# Nanobody changes against a class I SAM-dependent methyltransferase from Helicobacter

The target is a class I SAM-dependent methyltransferase from Helicobacter, and the chain shown may be only one domain of it. The binder is a nanobody. Both chains are numbered sequentially from their first residue.

Target sequence: MQSWENATYSGHCHLPFENESFEVVSLLAVLEHLYYPFDMMYEIARVLKPGGCLILTVPSHLAKPVLEFLSFRLKIVSEEEIRDHKRYYDRKDLASLVAASPHLRLVKHTYFQLGMNNFAVIEKER

Starting nanobody, the first parent: QVQLQESGGGLVQSGGSLRLSCAASRNILSFNAMGWYRQAPGNQRELVASITNDGMTHYVDSVKGRFTISRDIAENTVYLQMNSLNPEDTAVYYCKGTRLEDDYRYDYWGKGTQVTVSS

The two are predicted to dock like this:
């Protein structure tokens, strides 16, 4: 089973892999840092084999106020820190991202960490 | 029945502009995403731009800065503004709406509109 982790998130995504190279790709706590989440999804769909899957986690909208509260309590709030989080996701946001991407479908979703995080399995159509 | 109807295609000189329209027979927010695809002769149909129901947009690299996807929710219409066109943009352009329901993806396609960019 081939898998790949860690993606560049500071710019446009061009993964250095051939089409249909991996059975499994994981994005654990990556998506919230991407300037171009659709570019990443597009490239993942390209490098997945038909029937392969993407496994991901990403903080939910509920995580935002908790992180902001802890930031205020620890030190003066920085606008740079607020800008580090590009996007928070709920199930609908993940479904829409998958819908915008060719050949992908959302096959499993659950919340964890008291609803502050999403777990999802996304499959490339065969 | 879901219907998508493209219009606005045609012949334009290199460097010119066109605006494509995709009129939908139902509320466009009922789709999880809508988008534009294109297919040149001998090629596979490829994504050009997409927009989610909450307004997030995505563009492939070859059109970034030149094309803009937008929508008018009241008119149930999605647009593609195409500027600085070049001959490589010549293709049939298709509107797509995608709805995810439970475990299934439902794709709805328009019939396509021809865009031809002359040198």
């Amino acid at each position: 089973m081939q898998s790949w982790e860690n993606a560049t998130y500071s710019g446009h995504c061009h993964l250095p892999f051939e089409n249909e190279s991996f059975e499994v790709v994981s994005l654990l706590a990556v998506l919230e840092h991407l300037y171009y989440p659709f570019d990443m999804m597009y490239e993942i769909a390209r490098v997945l084999k038909p029937g392969g899957c993407l496994i991901l986690t990403v903080p939910s909208h509920l995580a935002k106020p908790v992180l902001e509260f802890l930031s205020f309590r620890l030190k003066i709030v920085s606008e740079e820190e607020i800008r580090d989080h590009k996007r928070y996701y709920d199930r609908k946001d993940l479904a829409s991202l998958v819908a915008a991407s060719p050949h992908l479908r959302l096959v499993k979703h659950t919340y964890f960490q008291l609803g502050m995080n999403n777990f999802a399995v996304i499959e490339k159509e065969r | 029945q879901v219907q998508l109807q493209e219009s606005g295609g045609g012949l334009v000189q290199s460097g010119g502009s066109l605006r494509l329209s995709c009129a939908a027979s139902r509320n466009i927010l009922s789709f999880n995403a809508m988008g534009w695809y294109r297919q040149a002769p001998g090629n596979q149909r490829e994504l050009v731009a997409s927009i989610t129901n909450d307004g997030m947009t995505h563009y492939v690299d070859s059109v970034k800065g030149r094309f803009t996807i937008s929508r008018d929710i009241a008119e149930n219409t999605v647009y593609l503004q195409m500027n600085s066109l070049n001959p490589e943009d010549t293709a049939v352009y298709y509107c797509k709406g995608t709805r995810l329901e439970d475990d299934y993806r439902y794709d709805y396609w328009g019939k396509g509109t021809q865009v031809t960019v002359s040198s």

Every structure here is modelled, and every verdict on binding comes from a computed score of the interface, not from a measurement.

1. Round 1 made two changes, S50→Q in CDR2 and R105→G in CDR3. For the S50→Q/R105→G variant, we'd expect binding to be weaker than the parent's, so the parent stayed. In the parent, S50 only grazed the target's A100. The binder's R105 did much more: its side chain hydrogen-bonded to the backbone of the target's V98, A99, S101 and L104, and it lay against A99. The variant could not be placed reliably. Glycine has no side chain to make those bonds, which may be the reason, but the pair was not separated.

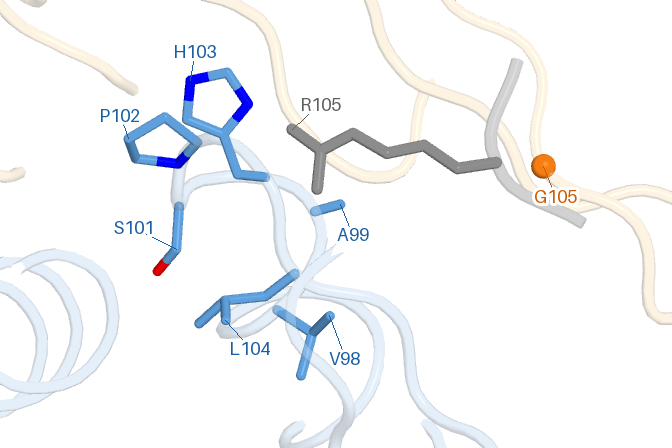
Close-up of R105→G, modelled onto the parent's pose, with the old side chain in gray, the new one in orange and the target's V98, A99, S101, P102, H103 and L104 in blue. The close-ups each come from a single predicted structure, whose polar contacts are dashed; the text goes by what most predictions agree on, which may be fewer bonds.

2. Round 2 changed one CDR1 residue, A33→F. What A33→F produces, where the target is concerned, is weaker predicted binding, and the parent was kept. A33 rested against two small helix residues of the target, A99 and A100. No dependable pose came back for F33, so its contacts are unknown. The likely problem is size, since a phenyl ring needs far more room than a methyl group.

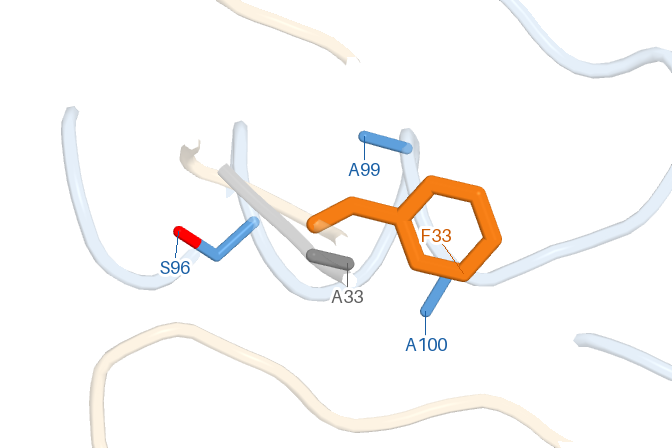
Close-up of A33→F beside the target's S96, A99 and A100.

3. Round 3 returned to the CDR3 arginine with a single change, R105→I. Predicted verdict for this variant: an impaired binder, not carried forward. The parent's R105 side chain held the backbone of the target's V98, A99, S101 and L104 and touched A99. The model gave no trustworthy position for I105. Isoleucine is greasy and cannot hydrogen-bond through its side chain, so those four polar contacts probably went unreplaced.

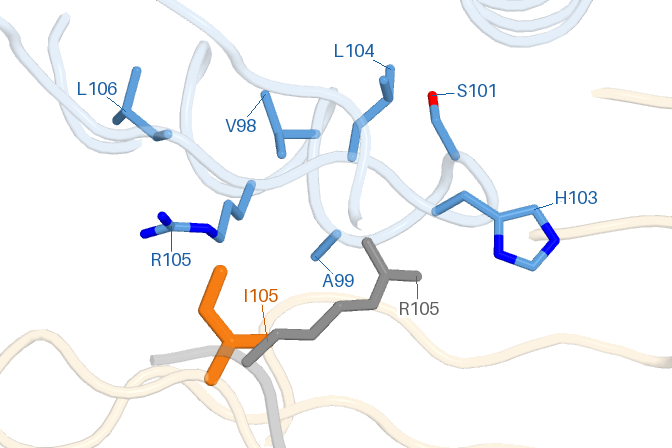
Close-up of R105→I, modelled onto the parent's pose, with the target's V98, A99, S101, H103, L104, R105 and L106.

4. Round 4 changed T98→V, at the start of CDR3. Once T98→V is introduced, the binder is predicted to become neither tighter nor weaker, and the parent stayed. T98 sat against the target's A99, and V98 did the same. The two side chains are close in size, which probably explains the tie. Elsewhere, L47 picked up the target's P102, while L100 lost V98, R105 lost its bond to the backbone of V98, and D103 lost a backbone bond to the target's R105.

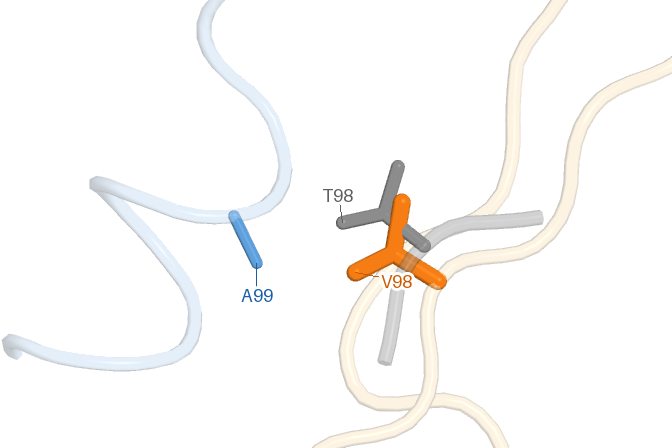
Close-up of T98→V beside the target's A99.

5. Round 5 changed D103→L, further along CDR3. Its predicted consequence for complex formation with the target: no difference, so the parent remained. D103 had used its own backbone to hydrogen-bond to the target's R105, on a strand. L103 lost that bond but lay against V107 on the same face, and L100 let go of V98. A nonpolar side chain suits valine, and that gain may have offset the losses.

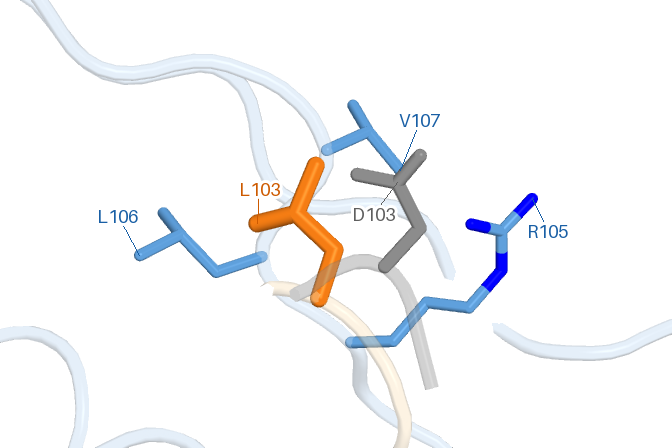
Close-up of D103→L beside the target's R105, L106 and V107.

6. Round 6 changed two CDR1 neighbors, N32→Y and A33→M. Due to N32→Y/A33→M, the interaction is predicted to be undermined, and the parent was kept. N32 had made a backbone hydrogen bond to the target's S96 and touched A99, while A33 rested on A99 and A100. The variant had no reliable pose. Both new side chains are much larger than the old ones, so crowding is a fair guess, though the blame cannot be divided.

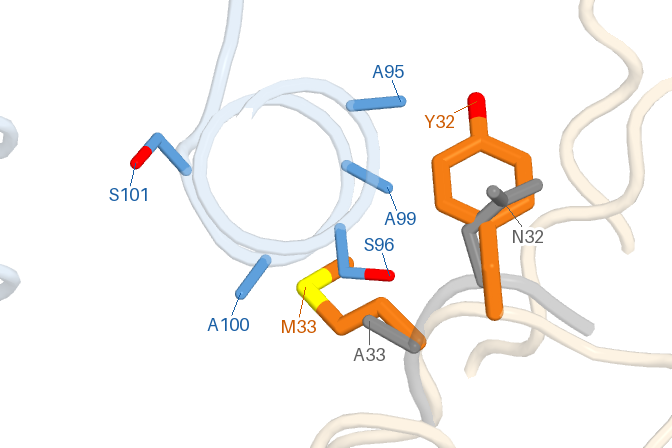
Close-up of N32→Y/A33→M, modelled onto the parent's pose, with the target's A95, S96, A99, A100 and S101.

7. Round 7 changed L100→V in the middle of CDR3. For the L100→V variant, we'd expect binding to be stronger than the parent's, so L100→V was carried forward. L100 had packed against the target's A95, V98 and A99, whereas V100 only brushed A95 and A99. D103 lost its backbone bond to the target's R105, and the binder's R105 lost its bonds to the backbone of V98 and A99. The contacts therefore do not explain the gain; all they show is that a smaller nonpolar side chain is tolerated here.

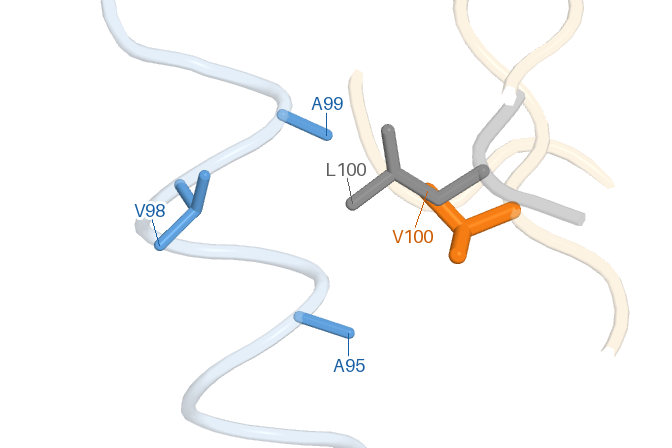
Close-up of L100→V beside the target's A95, V98 and A99.

8. Round 8 changed D102→Y in CDR3. What D102→Y produces, where the target is concerned, is weaker predicted binding, and the parent stayed. D102 had no lasting contact in the parent, and Y102 made only a glancing one with the target's R91. One possible reason is charge: the change removed a negative side chain from the neighborhood of a positive arginine.

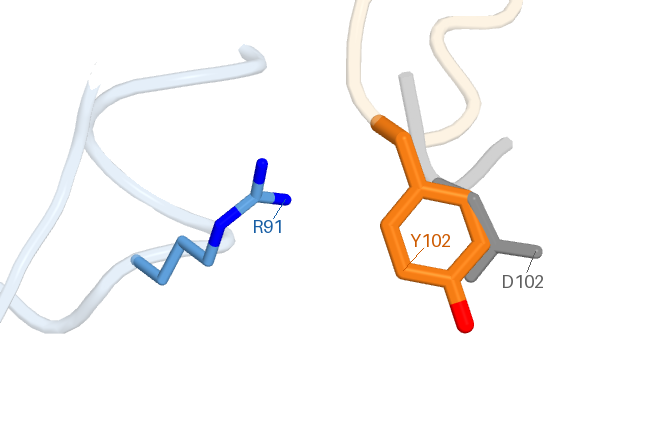
Close-up of D102→Y beside the target's R91.

9. Round 9 changed T52→R in CDR2. Predicted verdict for this variant: a badly impaired binder, a large drop, and the parent was kept. T52 had packed against the target's S96. The model could not settle on a position for R52. Threonine is small and uncharged, and a long, charged arginine probably does not fit in its place.

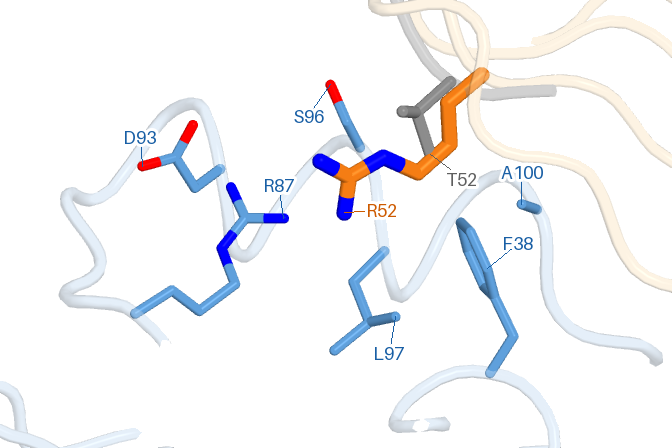
Close-up of T52→R beside the target's F38, R87, D93, S96, L97 and A100.

10. Round 10 changed D54→G, also in CDR2. Once D54→G is introduced, the binder is predicted to become weaker, so the parent stayed. D54 formed a salt bridge with the target's R87, although it also sat near D93, which carries the same negative charge. G54 had no steady contact at all. Losing the opposite-charge pair with R87 is the likely cost, and it seems to have outweighed any relief from D93.

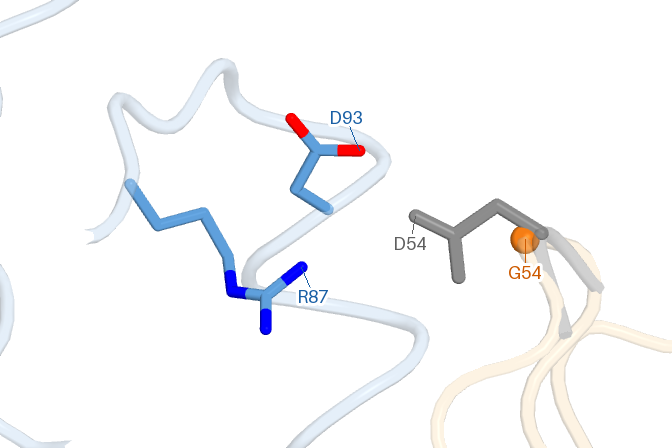
Close-up of D54→G beside the target's R87 and D93.

11. Round 11 paired N32→R in CDR1 with Y59→F in CDR2. The predicted consequence of N32→R/Y59→F for complex formation with the target: a large loss, and neither change was kept. N32 had made a backbone hydrogen bond to the target's S96 and packed on it, while Y59 just reached D39. Neither new residue could be placed with confidence. Arginine adds bulk and positive charge close to the target's K92, a plausible cause, but the pair was not tested apart.

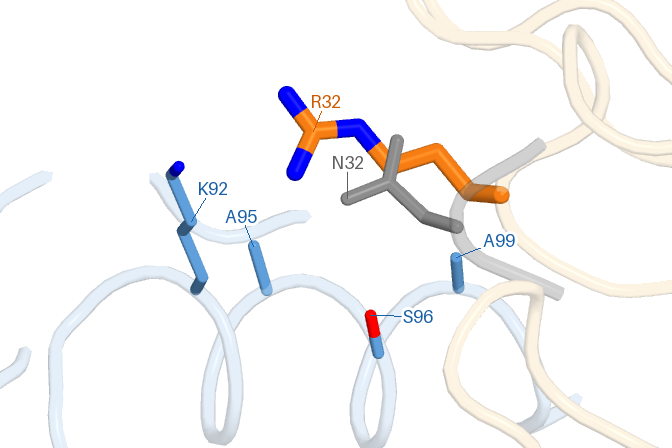
Close-up of N32→R beside the target's K92, A95, S96 and A99.

12. Round 12 paired A33→I in CDR1 with R105→T in CDR3. Due to A33→I/R105→T, the interaction is predicted to be strongly undermined, and the parent remained. A33 had rested on the target's A99 and A100, and the side chain of the binder's R105 had bonded to the backbone of L104. The variant's pose was unreliable. Isoleucine is bulkier than alanine and threonine is shorter than arginine, so either change could have hurt; the share of each is unknown.

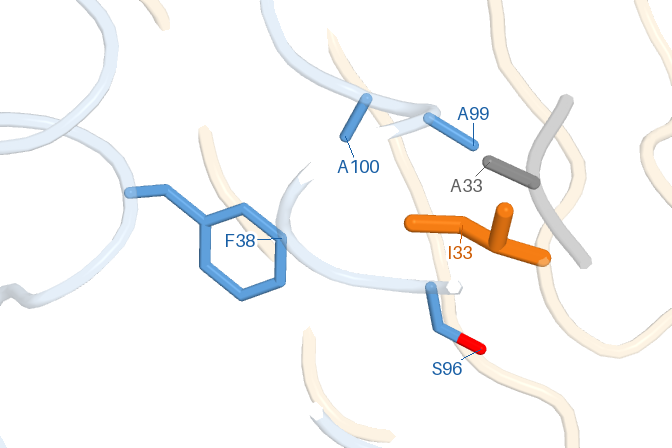
Close-up of A33→I beside the target's F38, S96, A99 and A100.

13. Round 13 paired N32→D in CDR1 with H58→F in CDR2. For the N32→D/H58→F variant, we'd expect binding to be stronger than the parent's, and both changes were carried forward. D32 kept the backbone hydrogen bond to the target's S96 but no longer packed on it. F58 gave up a hydrogen bond to D39 and still packed on F38, D39 and Y42. New contacts appeared nearby: backbone bonds from N53 to S96 and from D102 to R91, and V100 against A99. A nonpolar ring probably suits the aromatic F38 and Y42, though this round cannot say which change helped.

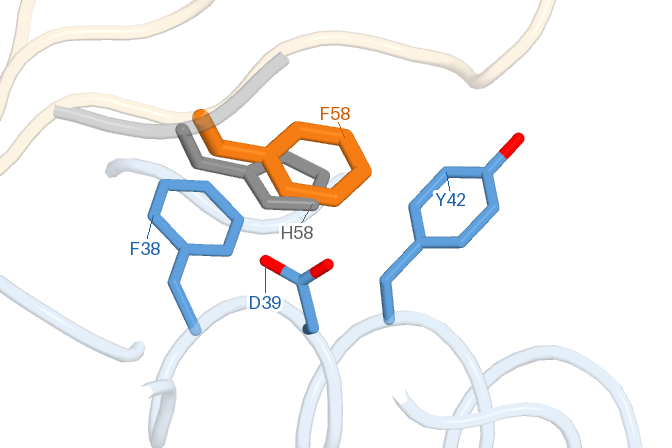
Close-up of H58→F beside the target's F38, D39 and Y42.

14. Round 14 paired D54→N with M56→H, both in CDR2. What D54→N/M56→H produces, where the target is concerned, is weaker predicted binding, so the parent stayed. D54 had its salt bridge with the target's R87, and M56 packed on P37 and R87. N54 only skimmed D93, while H56 packed on F38 and hydrogen-bonded to R87. S50 also lost F38. Asparagine carries no charge to pair with R87, which may be why, but the two changes came together.

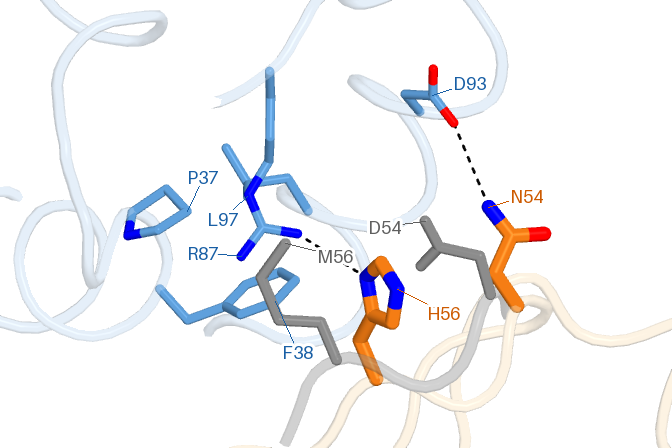
Close-up of D54→N/M56→H beside the target's P37, F38, R87, D93 and L97.

15. Round 15 paired T52→V in CDR2 with D103→P in CDR3. Predicted verdict for this variant: an improved binder, with both changes carried forward. V52 packed on the target's F38 and S96 just as T52 had, and P103 kept both the backbone bond to the target's R105 and the packing on V107. V100 gained a backbone bond to R91 and packing on V98, and D102 gained a salt bridge with R91. Against that, S50 lost F38, N53 lost its backbone bond to S96, and M56 lost P37. Both new side chains are nonpolar and sit beside nonpolar neighbors, a possible reason, but the credit cannot be split.

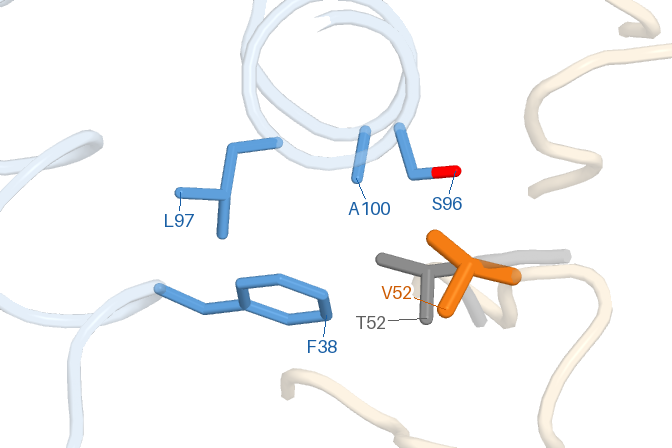
Close-up of T52→V beside the target's F38, S96, L97 and A100.

16. Round 16 paired N53→E in CDR2 with T98→W in CDR3. Once N53→E/T98→W is introduced, the binder is predicted to become much weaker, and the parent was kept. N53 had barely reached the target's K92, and T98 packed on A99. No firm pose emerged. A negative charge near K92 looks reasonable on paper, so the bulk of tryptophan against small A99 is the likelier fault, though this was not isolated.

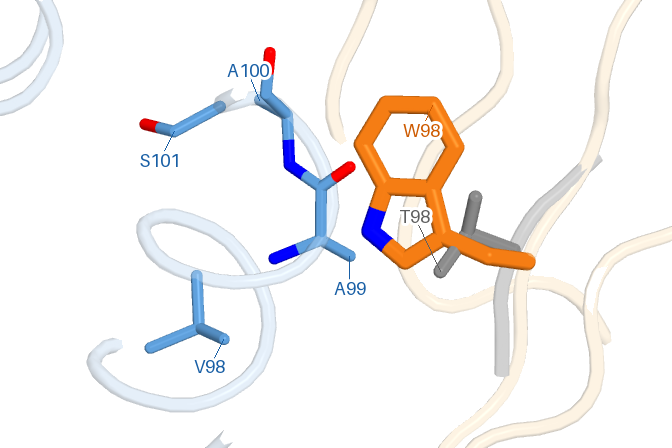
Close-up of T98→W, modelled onto the parent's pose, with the target's V98, A99, A100 and S101.

17. Round 17 changed P103→W in CDR3. Its predicted consequence for complex formation with the target: a loss, so the parent stayed. W103 kept the backbone bond to the target's R105 and the packing on V107, and it added K108 and H109. Meanwhile V100 lost its backbone bond to R91 and its packing on V98 and L106. The large ring may have gained its own contacts at the expense of its neighbor's.

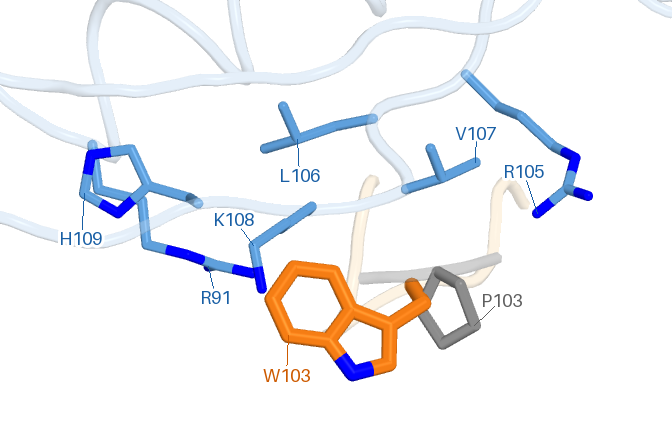
Close-up of P103→W beside the target's R91, R105, L106, V107, K108 and H109.

18. Round 18 changed D32→N in CDR1, restoring the starting residue. Due to D32→N, the interaction is predicted to be undermined, and the parent was kept. N32 held on to the backbone bond to the target's S96 but exchanged packing on A95 for packing on S96. V100 lost its backbone bond to R91 and its contacts with V98 and A99. Aspartate's negative charge may suit a region where the target shows R91 and K92.

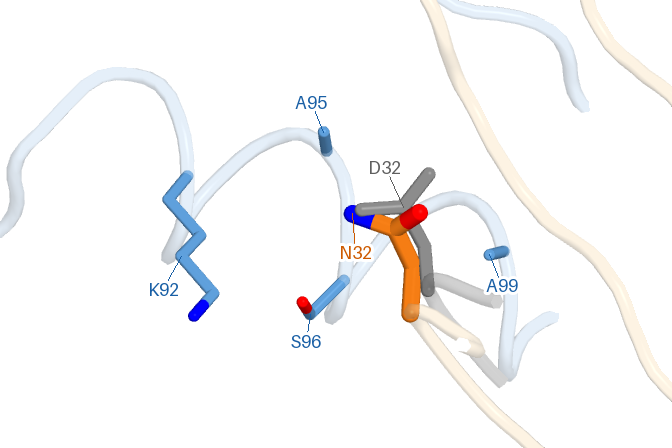
Close-up of D32→N beside the target's K92, A95, S96 and A99.

The best design overall is the parent left standing after round 18. It carries N32→D, T52→V, H58→F, L100→V and D103→P, and is predicted to bind far more strongly than the starting nanobody, on an interface modelled with moderate confidence.

Final sequence: QVQLQESGGGLVQSGGSLRLSCAASRNILSFDAMGWYRQAPGNQRELVASIVNDGMTFYVDSVKGRFTISRDIAENTVYLQMNSLNPEDTAVYYCKGTRVEDPYRYDYWGKGTQVTVSS

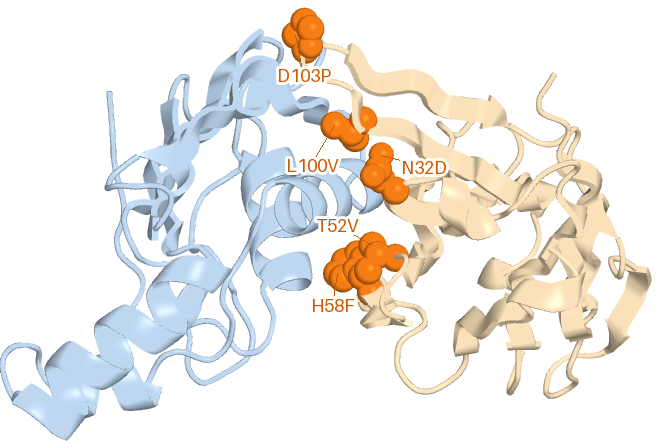
The whole final complex, with the target in pale blue, the binder in pale orange and the side chains that differ from the start as orange spheres.

What this target wants from a binder

The predictions favor small side chains against the target's helix around A95 to A100. Position 33 should stay alanine: phenylalanine lost alone, and methionine and isoleucine lost in pairs. Position 98 accepts threonine or valine, while tryptophan failed in a pair. At position 100, valine was preferred to leucine, for reasons the contacts leave open.

Charge matters in a few places. Position 54 favors aspartate, facing the target's R87; glycine lost alone, and asparagine lost in a pair. Aspartate at 32 beat asparagine when tested alone in the late design, while tyrosine and arginine lost in pairs. Aspartate at 102 beat tyrosine and later paired with R91. At position 105 the predictions favor arginine, whose side chain reaches the target's backbone: isoleucine lost alone, and glycine and threonine lost in pairs.

Nonpolar side chains suit the rest. Phenylalanine at 58 lies against F38 and Y42, and valine at 52 lies against F38 and S96, though each arrived with another change. Arginine at 52 was strongly disfavored. Position 103, beside V107, took proline in a winning pair and leucine without harm, but tryptophan cost binding. What to avoid, then, is bulk against the small helix residues, the loss of the aspartates facing arginines, and any replacement for the arginine at 105 that cannot make its hydrogen bonds.